Client: The target is large ribosomal subunit protein uL29: MNINDIRGLSDTEIKKKLEDAHKELFELRLKLSTRQLVNHRELPRVKNDIARILTVMRERELQIR

The starting minibinder is: NKIEEILEEFLRENPDAGSIFEEHANRGKEVMKENPEIFKKFLEEFKGGEALFLFIKTIIETIIDTYGEETAEIFRDLLRRLEEAQ

A model of the two together, with the target as the first chain:
Amino acid sequence: MNINDIRGLSDTEIKKKLEDAHKELFELRLKLSTRQLVNHRELPRVKNDIARILTVMRERELQIR
Amino acid sequence: NKIEEILEEFLRENPDAGSIFEEHANRGKEVMKENPEIFKKFLEEFKGGEALFLFIKTIIETIIDTYGEETAEIFRDLLRRLEEAQ
């Protein structure tokens, strides 16, 4: 999901997306510990999604449109 | 046990961090309920005390990945203390 798609979300929607991304990251880390993770790029991808979500949330806190 | 003592001390010393840990611990429990096959494999591969440590470590690593540097440093310190107790 690109940053422009995230900027289109409401405050409620963006919090939901952050929650879902946190769950996905935890799941991926569990898969890694049990050697079930096939695509190594899934971890960085989810981390990047979280970073983008947090960036938009920080912009809204600073009232940067 | 030593892991639980360290965690309880941490939560007492860091009330704001304790709220973050509890939120992610609850989220981790939800993930386990939603993915019972992953949970079963996790318990099959790791012995009881090792499984608890790794579950807590996974919570902490998820927090470190997603919060600001100040919060991450607090949890890196907790992880270091837990690893030394292993």

Consultant: All structures and effects on binding here are a model's predictions, untested by experiment.

Client: What about isoleucine in place of the binder's Glu30, which forms a salt bridge with target Lys23 but sits near the like-charged Glu19?

Consultant: Predicted binding is about the same. Isoleucine only grazes Lys23, and losing an attraction along with a repulsion may even out.

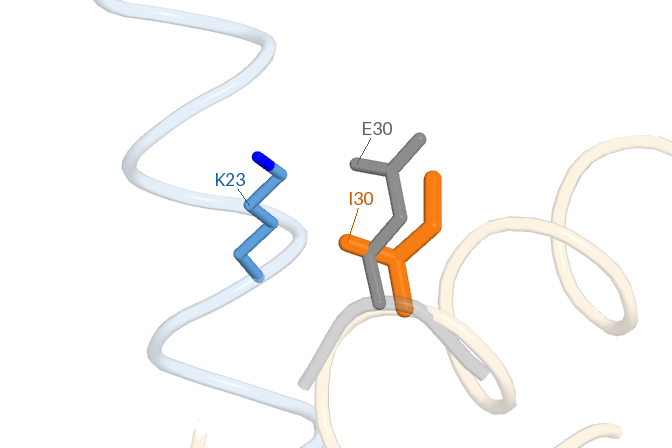
Isoleucine in place of binder Glu30 beside target Lys23, with the old side chain gray, the new one orange and the target blue. Each close-up shows one of several predicted models, with close polar atoms joined by dashes; some don't hold up in repeat predictions, and the text doesn't count them.

Client: And glutamine in place of binder Met32, which rests against target Leu30?

Consultant: No real change is expected. Glutamine makes no lasting contact, so the methionine's contribution seems dispensable.

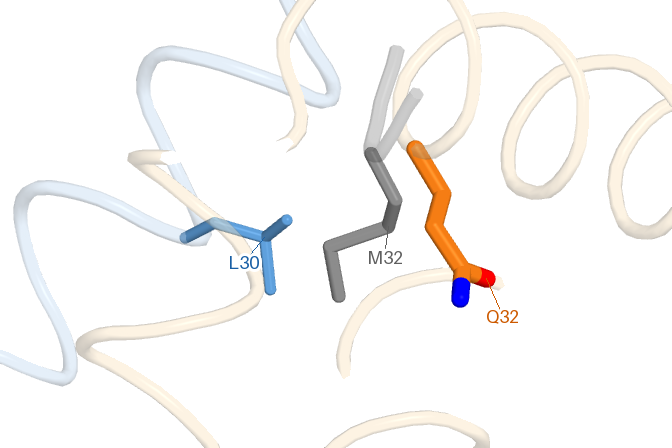
Glutamine in place of binder Met32, with target Leu30.

Client: Valine in place of Ile6, in the binder's first helix and clear of the target?

Consultant: It is an equivalent predicted binder. Valine stays clear of the target too.

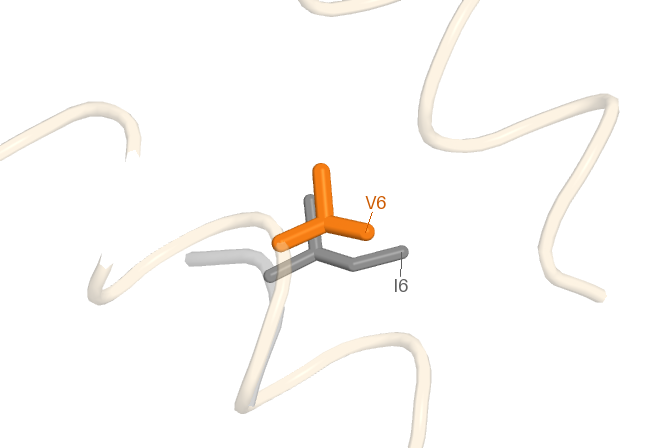
Valine in place of binder Ile6, with no target residue near enough to show.

Client: Arginine in place of binder Glu23, another acid near target Glu19?

Consultant: This is expected neither to help nor to hurt. The repulsion goes, but arginine finds no partner, and binder Glu45 loses its salt bridge to target Arg35.

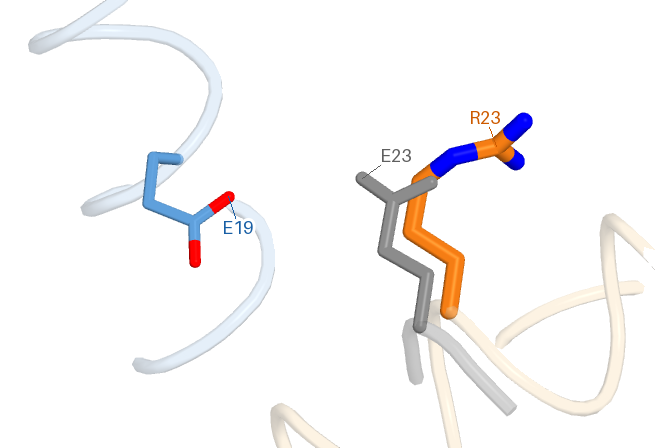
Arginine in place of binder Glu23, with target Glu19.

Client: Valine in place of Thr66, in the binder's fourth helix against target His22 and Ile50?

Consultant: That is a better predicted binder, and it becomes the working design. Valine keeps only the Ile50 contact. It has threonine's shape with a methyl for the hydroxyl, which probably suits that nonpolar neighbor.

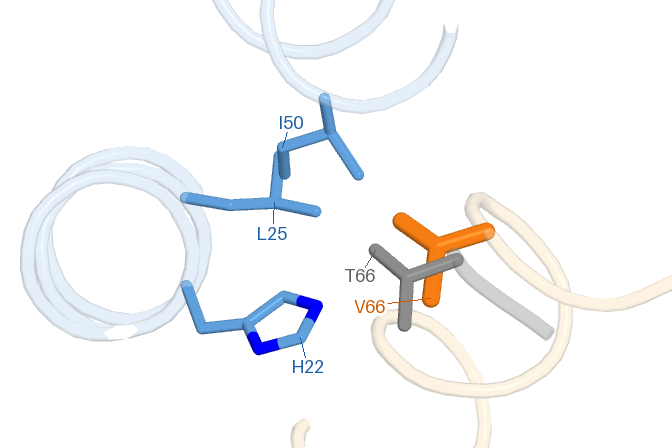
Valine in place of binder Thr66, with target His22, Leu25 and Ile50.

Client: Threonine in place of Val31, where the binder's second helix meets target Lys23, Phe26 and Glu27?

Consultant: This substitution is expected to hurt. Threonine holds Phe26 and Glu27 but loses Lys23, and binder Asp65 slips off target Leu25. A hydroxyl likely fits poorly among the aromatic ring and the carbon stems of the charged residues.

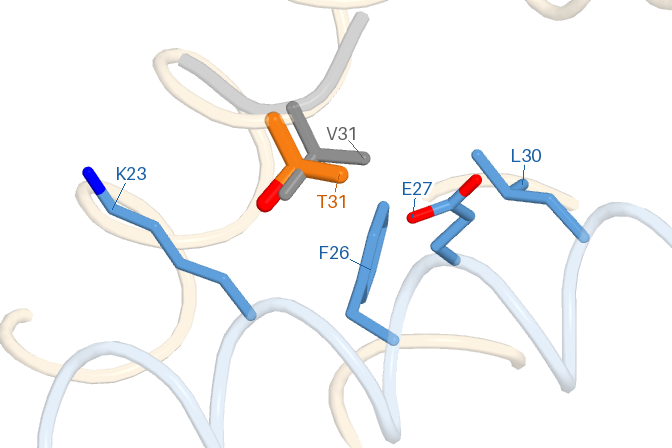
Threonine in place of binder Val31, with target Lys23, Phe26, Glu27 and Leu30.

Client: Arginine in place of binder Lys41, which leans on Gln36 in a target loop?

Consultant: Predicted binding holds level. Arginine keeps the contact and adds a hydrogen bond to Gln36, perhaps worth little where water can compete for it.

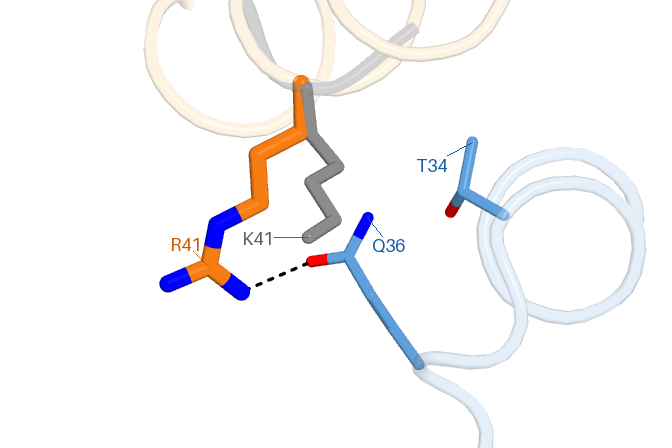
Arginine in place of binder Lys41, with target Thr34 and Gln36.

Client: Take glutamine in place of binder Glu34 together with glutamate in place of Asp65. Glu34 pairs with target Lys23, while Asp65 bridges to target Arg29 and Lys47 and touches Leu25.

Consultant: Together they make a poorer predicted binder. Gln34 gives up the salt bridge, and Glu65 keeps both of its own but leaves Leu25. Binder Glu30 also lies less closely against Lys23, though Val66 reaches target His22. Either the lost charge or the longer acid could be responsible.

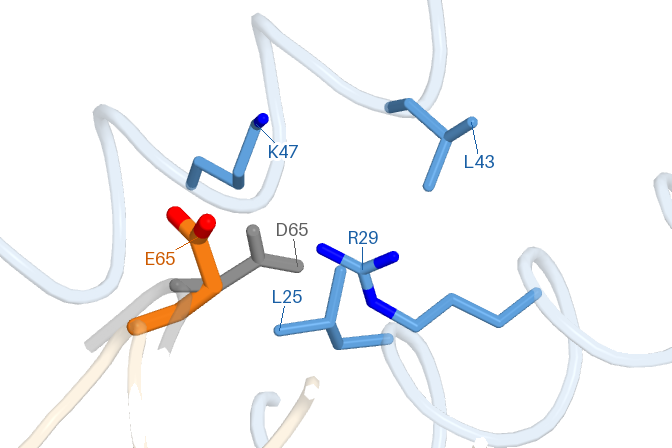
Glutamate in place of binder Asp65, with target Leu25, Arg29, Leu43 and Lys47.

Client: Leucine in place of binder Glu30, the acid between target Lys23 and Glu19?

Consultant: Little difference is predicted. Leucine lies against Lys23 without the salt bridge or the repulsion. As with isoleucine, the position seems not to need a charge.

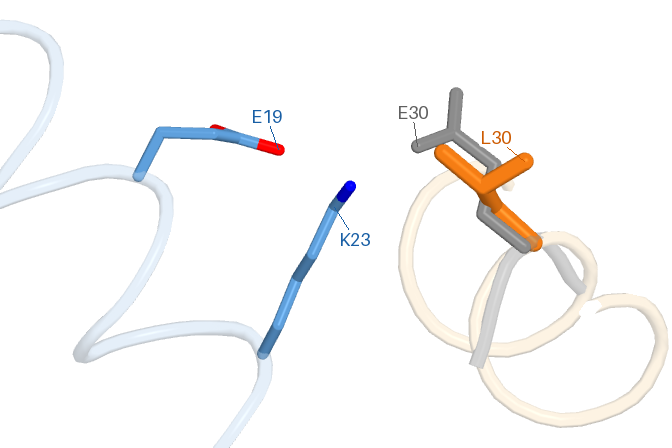
Leucine in place of binder Glu30, with target Glu19 and Lys23.

Client: Leucine in place of binder Arg27, which pairs with target Glu19 and runs alongside His22 and Lys23?

Consultant: The design is a poorer predicted binder. Leucine touches Glu19 and Lys23, but the salt bridge and the His22 contact disappear. Arginine's charge and reach probably both matter.

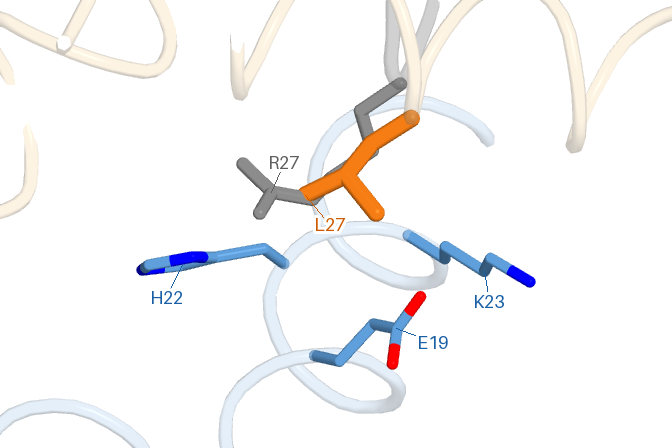
Leucine in place of binder Arg27, with target Glu19, His22 and Lys23.

Client: How about isoleucine in place of binder Phe46, plus tryptophan in place of Asp65? Phe46, in a loop, brushes target Ser33 and Thr34, and Asp65 bridges to Arg29 and Lys47.

Consultant: The pair is expected to hurt. Ile46 is out of contact, while Trp65 spreads over target Leu25, Arg29, Leu43 and Lys47 at the cost of both salt bridges. Added bulk may not replace charge pairing, although the loop substitution could share the blame.

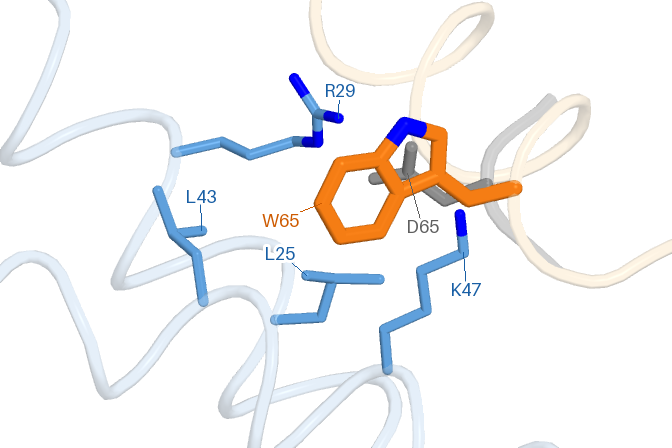
Tryptophan in place of binder Asp65, with target Leu25, Arg29, Leu43 and Lys47.

Client: Isoleucine in place of binder Val66, which touches target Ile50?

Consultant: The prediction scarcely moves, so valine stays. Isoleucine reaches target His22 and Leu25 as well, suggesting that nonpolar character matters more here than extra size.

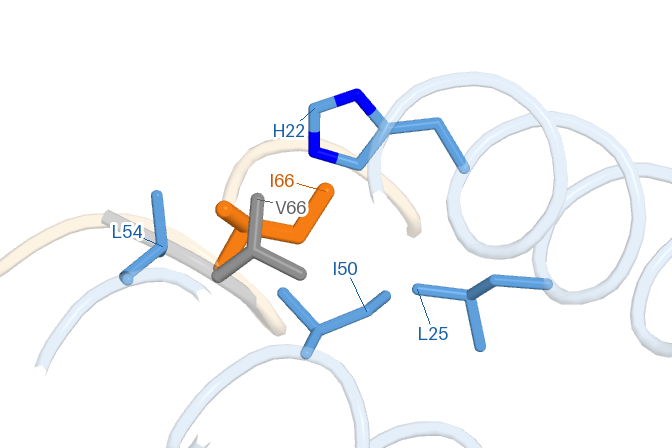
Isoleucine in place of binder Val66, with target His22, Leu25, Ile50 and Leu54.

Client: Leucine in place of binder Glu45, which now rests on target Thr34?

Consultant: It is a comparable predicted binder. Leucine makes the same contact, so the charge appears unnecessary.

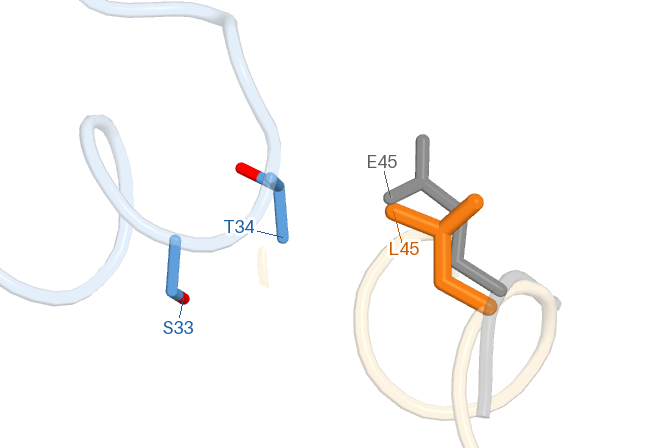
Leucine in place of binder Glu45, with target Ser33 and Thr34.

Client: Tyrosine in place of binder Phe55, with isoleucine in place of Thr62? The old residues touch target Phe26 and Leu25, respectively.

Consultant: That combination is expected to hurt. Tyr55 stays on Phe26, and Ile62 contacts Leu25, Phe26 and Arg29, but binder Thr58 loses Arg29 and Asp65 loses Leu25. Isoleucine may crowd its neighbors, or tyrosine's hydroxyl may be unwelcome, and the two cannot be separated.

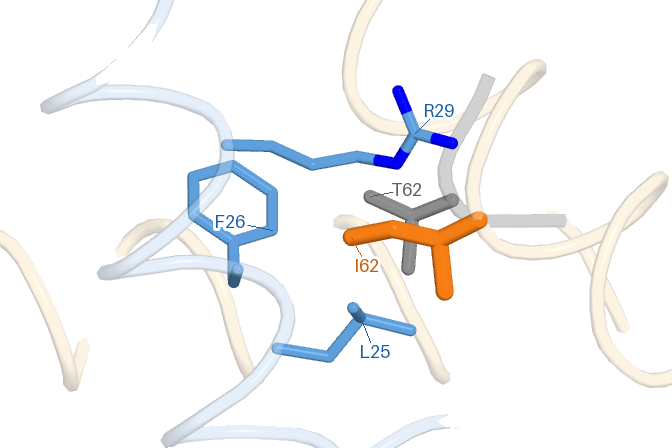
Isoleucine in place of binder Thr62, with target Leu25, Phe26 and Arg29.

Client: Tyrosine in place of binder Phe46, with valine in place of Thr62? Phe46 skims target Ser33 and Thr34, and Thr62 touches Leu25.

Consultant: This pair is expected to help, and both substitutions enter the working design. Tyr46 settles on Thr34, and Val62 meets Leu25, Phe26 and Arg29, although binder Ile59 leaves Phe26 and Glu61 loses its salt bridge to Arg29. Valine may supply a nonpolar surface without isoleucine's bulk, but tyrosine could equally account for the gain.

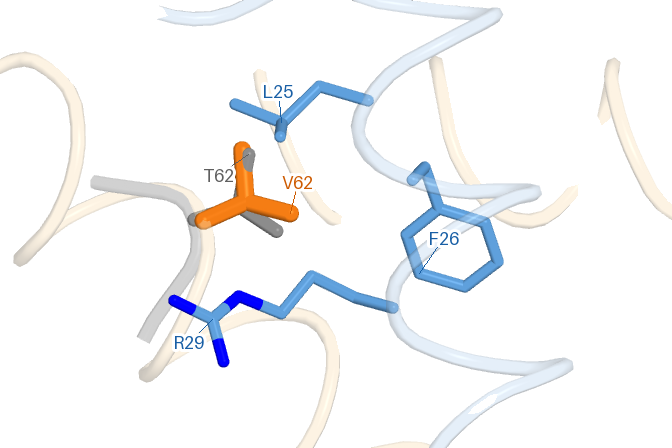
Valine in place of binder Thr62, with target Leu25, Phe26 and Arg29.

Client: Asparagine in place of binder Thr58, which sits against target Phe26, Arg29 and Leu30?

Consultant: A poorer predicted binder results. Asparagine keeps those neighbors and hydrogen-bonds to target Ser33, while binder Ile59 and Glu61 regain their lost interactions. The contacts don't explain the setback, though an amide may suit the greasy Phe26 and Leu30 less than threonine's methyl does.

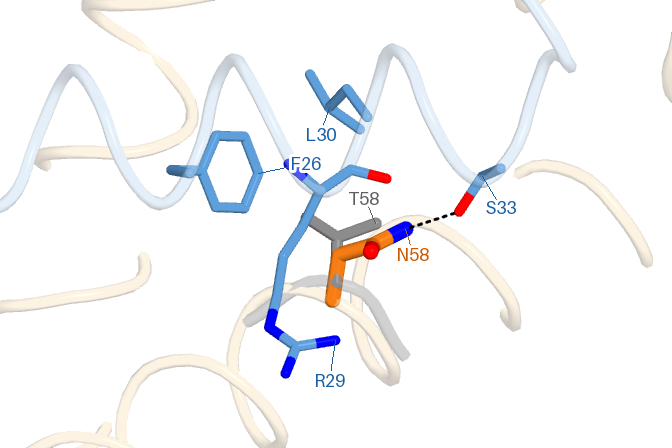
Asparagine in place of binder Thr58, with target Phe26, Arg29, Leu30 and Ser33.

Client: Serine in place of Ile38, in the binder's third helix against target Glu27, Leu30 and Lys31?

Consultant: The substitution is expected to help, and the working design takes it. Serine hydrogen-bonds to Glu27, and binder Phe39 now meets Glu27 and Leu30. Binder Val31, Met32 and Lys41 lose touch with target Glu27, Leu30 and Gln36, respectively. The small side chain probably gives the acid a partner while making room for the neighboring ring.

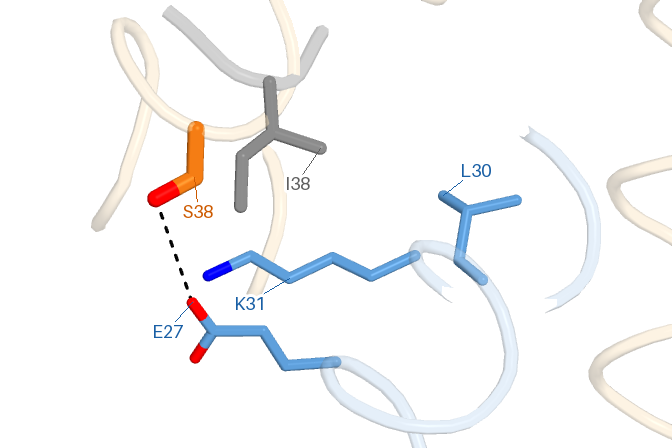
Serine in place of binder Ile38, with target Glu27, Leu30 and Lys31.

Client: Which design is best overall?

Consultant: The one carrying Ser38, Tyr46, Val62 and Val66. It is a far better predicted binder than the start, and its interface is modelled with confidence. Its sequence is: NKIEEILEEFLRENPDAGSIFEEHANRGKEVMKENPESFKKFLEEYKGGEALFLFIKTIIEVIIDVYGEETAEIFRDLLRRLEEAQ

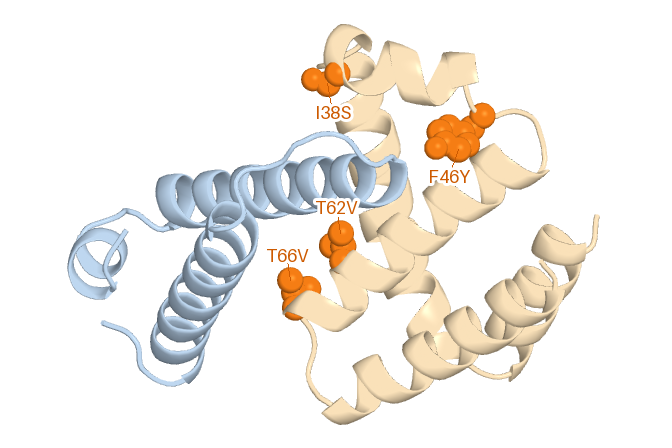
The whole final complex, with the target pale blue, the binder pale orange and the side chains that differ from the start as orange spheres.

Client: So what does this target want from a binder?

Consultant: The predictions favor nonpolar cover for the target's Leu25, Phe26, Leu30 and Ile50. On the binder, that means valine at 31, valine or isoleucine at 66, threonine at 58, and the rings of Phe39, Phe42 and Phe55. Val62 and Tyr46 are favored as a pair.

Around that patch, they favor binder Arg27 facing target Glu19 and a small hydrogen-bond donor at 38 facing Glu27. Binder Asp65, facing Arg29 and Lys47, and Glu34, facing Lys23, look worth keeping, though neither was changed alone. Binder positions 6, 23, 30, 32, 41 and 45 tolerate the substitutions tried.

The predictions argue against a hydroxyl at binder position 31, an amide at 58, leucine at 27, and Tyr55 combined with Ile62. Extra contacts or hydrogen bonds alone are no assurance of better predicted binding.